The starting design was an antibody Fv directed against a Dabb family protein from Bacteroidota, of which the sequence shown may be a single domain.

Target: MPSEQLPATKKSTDMKEPFVHAVYFWLKEPENLEARKKFEASIKAFIQQSAYVRSSHIGTPAPTSRPVIDSSYSYSLVVTFDSKEDQDKYQEEPVHLKFIEECKELWEKVVVYDSIVLGNEK

Starting design: VH: QVQLQQSGAEVKKPGESLKISCKGSGYSFSRSFLGWVRQMPGKGLEWMGIIYPALGKARYSPSFQGQVTISADKSISTAYMQWSSLKASDTAMYYCAREHLLPSSSGGYSYWSALDIWGQGTMVTVSS VL: DIQMTQSPSTLSASVGDRVTITCRASQSIRSHLAWYQQKPGKAPKLLIYQASTLQSGVPSRFSGSESGTEFTLTISSLQPDDFATYYCQQDYSSPYTFGQGTKLEIK

Residues are numbered sequentially along each chain, not by an antibody convention. All structures and changes in binding were computed predictions, with no laboratory measurement behind them.

The heavy chain lay along a target helix, with F33, Y52, A54 and L55 covering target L97, K98, I100, E101 and K104. Heavy-chain R31 formed a salt bridge with target E92, K57 and R59 with E101, and E99 with K104. CDR-H3 reached the target strand running from E108 to V111, while the light chain met the loop bearing target K28 and E29, as well as E105 and E108. Each variant was compared with the parent sequence, the best design up to that point.

Heavy-chain S113→H with light-chain R30→K/Y92→S was predicted to weaken binding. In the parent sequence, S113 hydrogen-bonded to target K104, R30 engaged target K28 and E108, and Y92 packed against K28 and hydrogen-bonded to target E29. The variant could not be placed reliably, and no single substitution could be blamed.

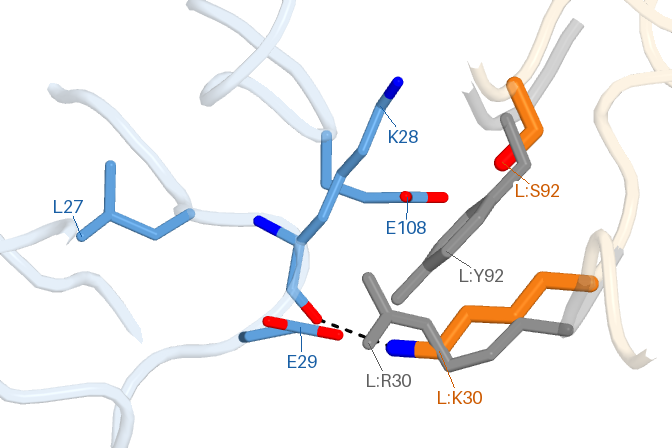
Light-chain R30→K/Y92→S near target K28, E29 and E108, with old side chains in gray, new ones in orange and target residues in blue. Each close-up shows one of several predicted models, with close polar atoms joined by dashes; a bond that most other predictions lack is treated as absent in the text.

With light-chain Y92→S alone, the modelled interface deteriorated, and the binding mode was again uncertain. Serine is too short to reproduce the ring's packing on target K28 or its reach to E29, which probably mattered in this background.

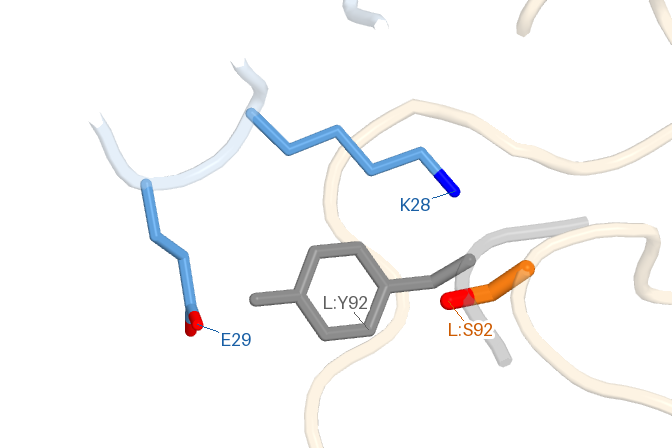
Light-chain Y92→S beside target K28 and E29.

Heavy-chain G108→Q/S110→D with light-chain R30→W was expected to give a much weaker binder. G108 and S110 had only grazed the target strand, and no dependable pose emerged. Tryptophan removed the salt bridge to target E108, and the aspartate may have been repelled by that same glutamate, although these effects were not separated. The parent sequence was retained.

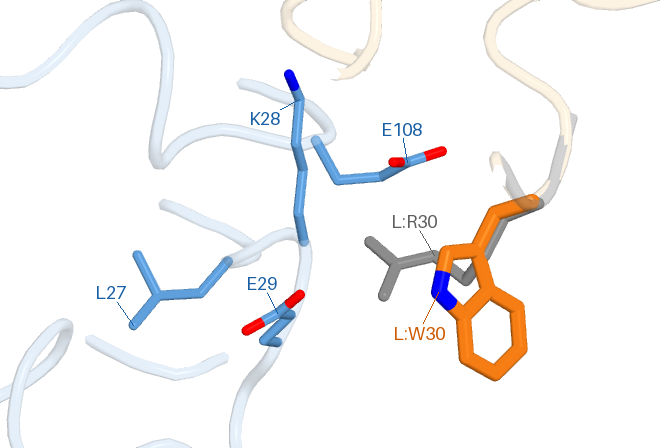
Light-chain R30→W, superposed on the parent pose, near target K28, E29 and E108.

Heavy-chain Y109→F left predicted binding essentially unchanged. Both residues hydrogen-bonded to target V110 backbone to backbone, an interaction that does not need the tyrosine hydroxyl.

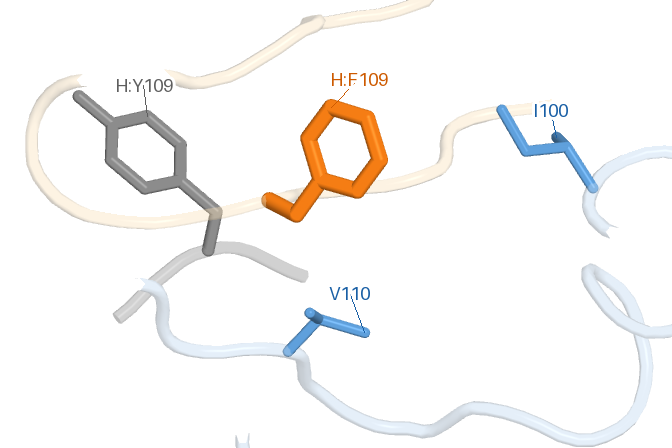
Heavy-chain Y109→F with target I100 and V110.

Heavy-chain Y109→V likewise made little difference to the modelled interface. Valine lost the backbone bond and only brushed the strand, but heavy-chain W112 and light-chain Y96 gained contacts with target K104, perhaps in compensation. Neither substitution at position 109 was adopted at this stage.

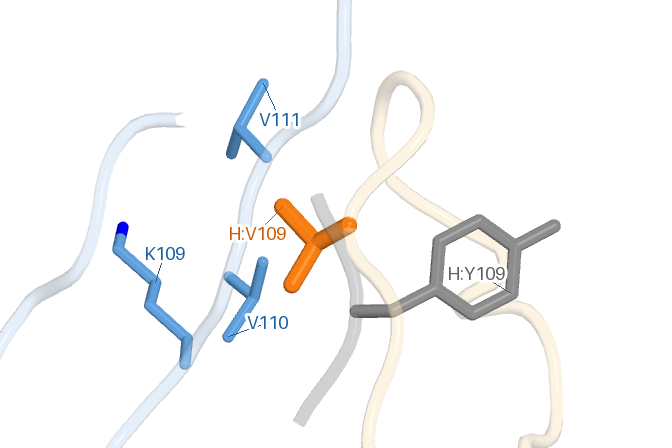
Heavy-chain Y109→V beside target K109, V110 and V111.

Heavy-chain R31→Y/Y109→F/S113→H was predicted to strengthen binding and became the parent sequence. Position 31 exchanged its salt bridge with target E92 for packing on L97, a nonpolar surface suited to an aromatic ring. H113 kept the hydrogen bond to target K104 and added packing on K104 and E105. F109 retained its backbone bond, and heavy-chain Y111 gained one to target E108. Since Y109→F had been neutral alone, the benefit plausibly arose at position 31, position 113 or both.

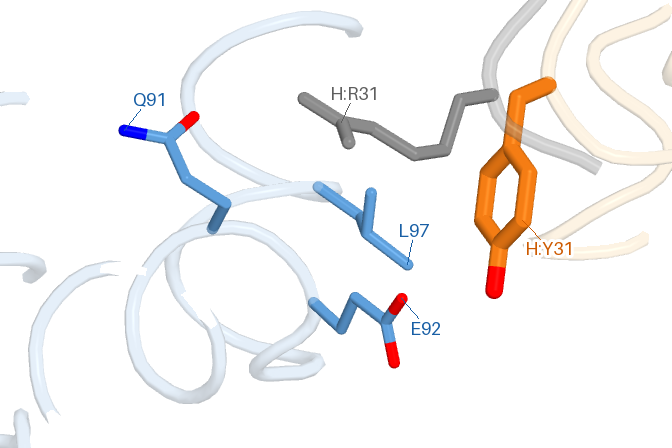
Heavy-chain R31→Y near target Q91, E92 and L97.

Under heavy-chain F33→N/F109→Y, the modelled interface deteriorated severely, leaving no trustworthy pose. Tyrosine and phenylalanine had earlier been interchangeable at 109, so suspicion fell on position 33. There the ring had rested on target E101 and K104, whose aliphatic stems a small polar amide would cover poorly.

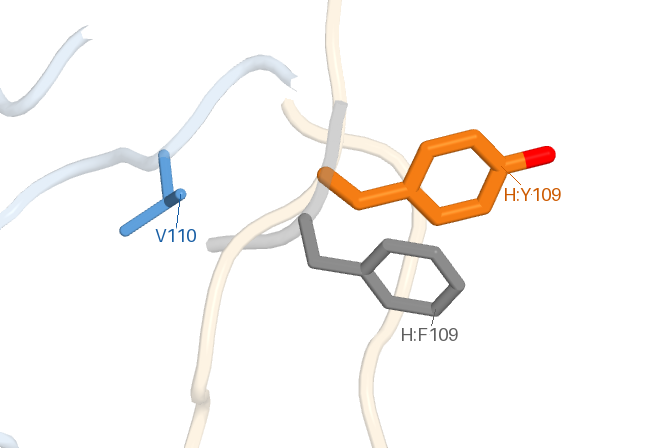
Heavy-chain F109→Y beside target V110.

Light-chain R30→K was expected to help, and it was carried forward. Lysine preserved the positive charge and the hydrogen bond to the backbone of target K28, but gave up arginine's packing on that residue. The contacts did not explain the gain.

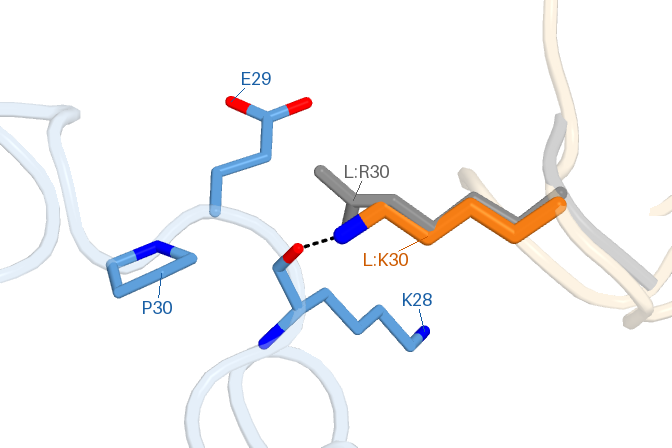
Light-chain R30→K near target K28, E29 and P30.

Heavy-chain F33→A/E99→V with light-chain Y96→N was predicted to weaken binding greatly, and the complex could not be modelled with confidence. F33 had packed on target I100, E101 and K104, E99 had paired with K104, and Y96 had hydrogen-bonded to target E105. Losing the ring and the charge while shortening the hydrogen-bonding side chain probably left this helix with too little support.

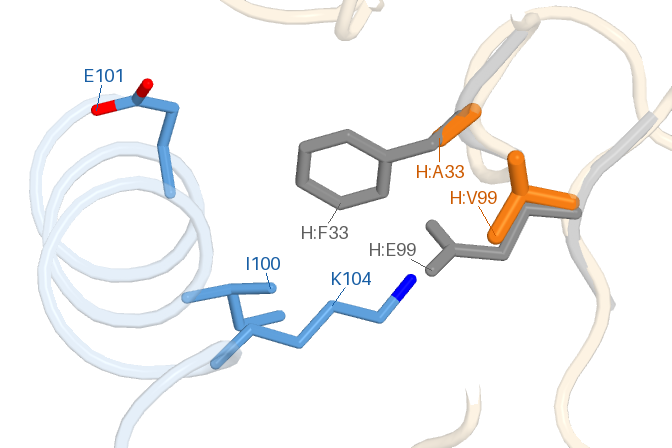
Heavy-chain F33→A/E99→V, superposed on the parent pose, with target I100, E101 and K104.

With heavy-chain L102→P, the modelled interface improved, and the proline was kept. Neither residue made a persistent contact with the target. Proline restricts the backbone and may have favored a suitable CDR-H3 conformation, but the contacts offered no evidence of this.

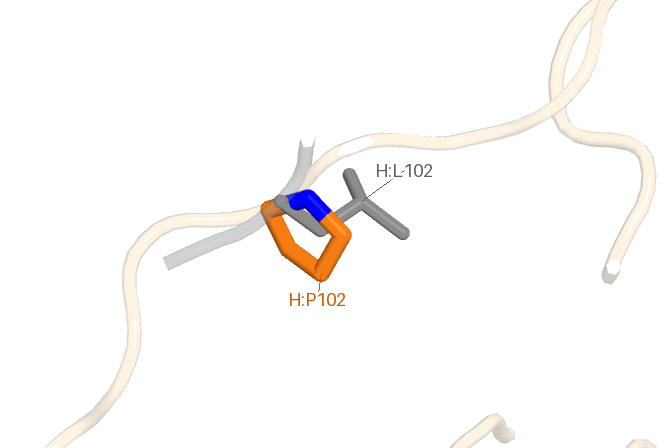
Heavy-chain L102→P, with no target residue close enough to be drawn.

Heavy-chain S106→T/W112→T with light-chain S93→R was expected to yield a stronger binder and became the parent sequence. T106 maintained the hydrogen bond to target K109, and position 112 remained marginal to the interface. Where S93 had made no stable contact, the longer, positive arginine formed a salt bridge with target E29, although heavy-chain K57 lost its bridge to E101. The new ion pair was a plausible contributor but was not tested alone.

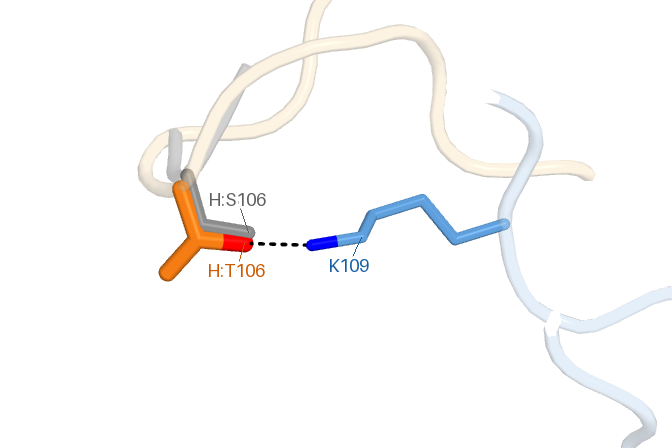
Heavy-chain S106→T beside target K109.

Light-chain Y92→S, applied to this parent sequence, was expected to hurt and was not retained. Serine kept the backbone hydrogen bond to target K28 but lost the packing on K28 and E29 and the hydrogen bond to E29. Heavy-chain H113 gained a hydrogen bond to K28 while losing its packing on target K104, which apparently did not make up for the missing ring.

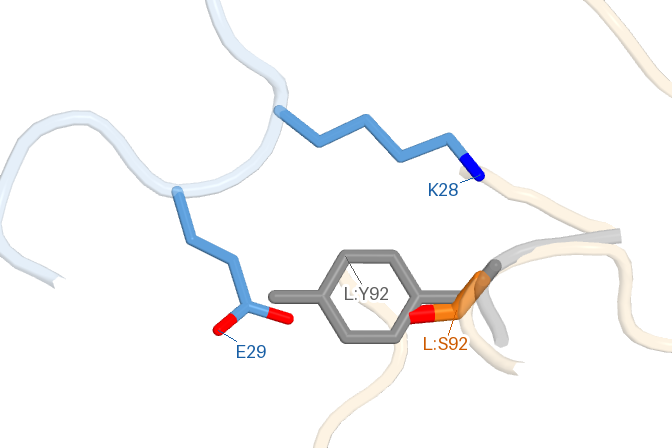
Light-chain Y92→S with target K28 and E29.

Light-chain D91→V/Y92→S was predicted to strengthen binding, and both substitutions were carried forward. Both positions still hydrogen-bonded to target K28 through their backbones. Heavy-chain H113 now packed on K28 and bonded to the backbone of target W107, and heavy-chain Y111 packed on E108, while light-chain K30 lost its bond to K28. Because Y92→S alone had been unfavorable in the same parent sequence, D91→V made the difference, at least alongside serine. Removing a carboxylate near an acidic part of the target may have let CDR-H3 settle more closely.

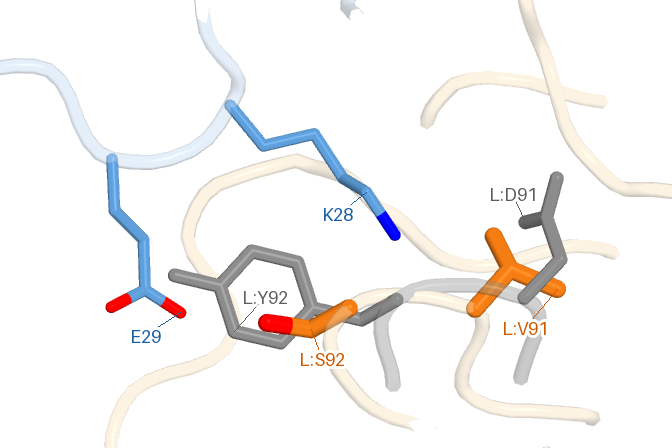
Light-chain D91→V/Y92→S beside target K28 and E29.

For heavy-chain E99→D with light-chain H32→Q/Q50→R, the modelled interface deteriorated sharply, and the Fv adopted a different pose. The shorter aspartate did not bridge to target K104. Q32 lay against target L33, whereas histidine had packed on K28 and hydrogen-bonded to E108. Q50 had been at the edge of E108, but R50 found no lasting partner. With the whole pose shifted, these losses could have been either causes or consequences.

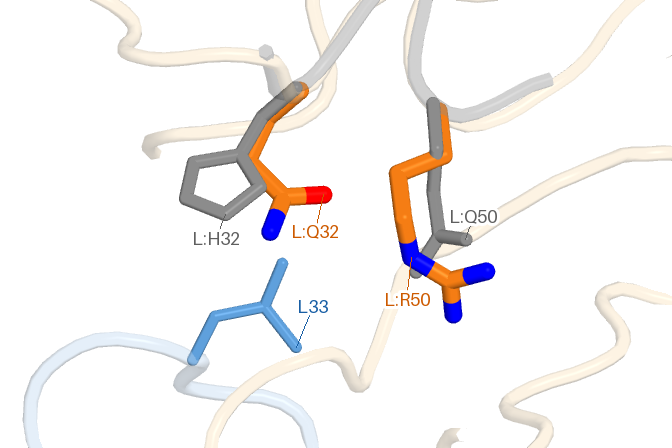
Light-chain H32→Q/Q50→R near target L33, with the parent binder superposed on the variant's pose.

Heavy-chain F33→L with light-chain H32→I/V91→T was expected to be a far weaker binder and was set aside. Leucine only skimmed target K104, where phenylalanine had spanned I100, E101 and K104. I32 packed on target K28 and E108 but could not hydrogen-bond to E108, and T91 lost the backbone bond to K28. Heavy-chain Y52 lost its packing on target L97, and H113 its contacts with K28 and W107. New hydrogen bonds from light-chain K30 and Y96 evidently did not compensate.

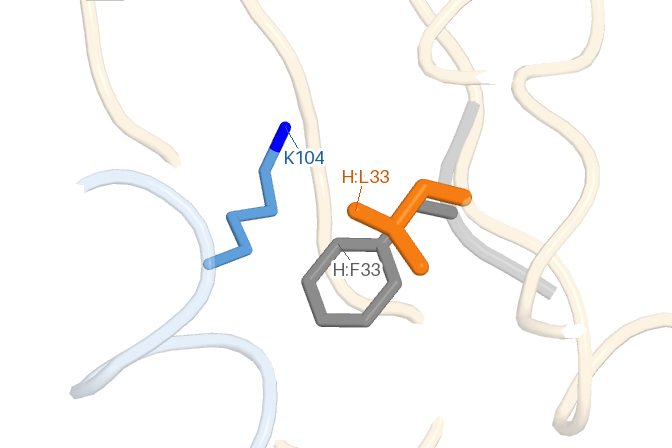
Heavy-chain F33→L near target K104, with the parent binder superposed on the variant's pose.

The best design overall carried heavy-chain R31→Y/L102→P/S106→T/Y109→F/W112→T/S113→H and light-chain R30→K/D91→V/Y92→S/S93→R. Its interface was modelled with confidence, and it was predicted to bind far more strongly than the starting design.

Final design: VH: QVQLQQSGAEVKKPGESLKISCKGSGYSFSYSFLGWVRQMPGKGLEWMGIIYPALGKARYSPSFQGQVTISADKSISTAYMQWSSLKASDTAMYYCAREHLPPSSTGGFSYTHALDIWGQGTMVTVSS VL: DIQMTQSPSTLSASVGDRVTITCRASQSIKSHLAWYQQKPGKAPKLLIYQASTLQSGVPSRFSGSESGTEFTLTISSLQPDDFATYYCQQVSRSPYTFGQGTKLEIK

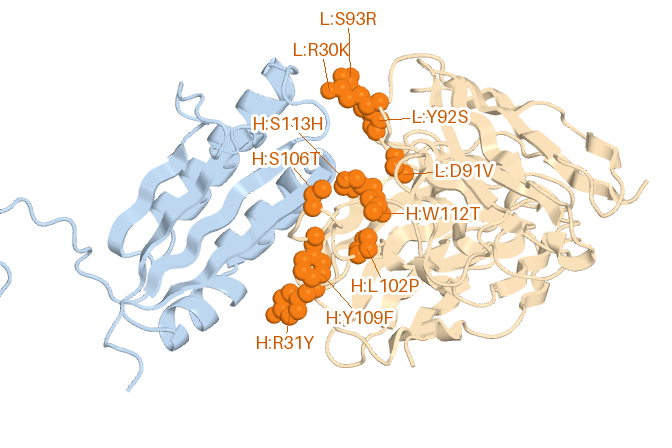
The whole final complex, with the target in pale blue, the binder in pale orange and side chains that differ from the start as orange spheres.

Taken together, the predictions favored aromatic and nonpolar cover of the target helix from L97 to K104, supplied by heavy-chain Y31, F33, Y52 and L55. This was accompanied by matched charges, with heavy-chain R59 against target E101 and E99 against K104. Along the target strand, heavy-chain 109 and Y111 bonded through their backbones, the side chain at 109 was permissive, and a small hydroxyl residue at 106 met target K109. Heavy-chain H113 linked the helix to target K28, and proline was preferred at heavy-chain 102, away from the interface. At the target loop, the favored arrangement had light-chain V91 and S92 holding K28 by backbone bonds, light-chain H32 spanning K28 and E108, and positive light-chain K30 and R93 facing target E31 and E29.

The predictions argued against shrinking heavy-chain F33, shortening or neutralizing heavy-chain E99, and replacing light-chain H32, although each was tried only alongside other substitutions. They also disfavored removing the ring at light-chain 92 while aspartate remained at 91, so these neighbors are best designed as a pair.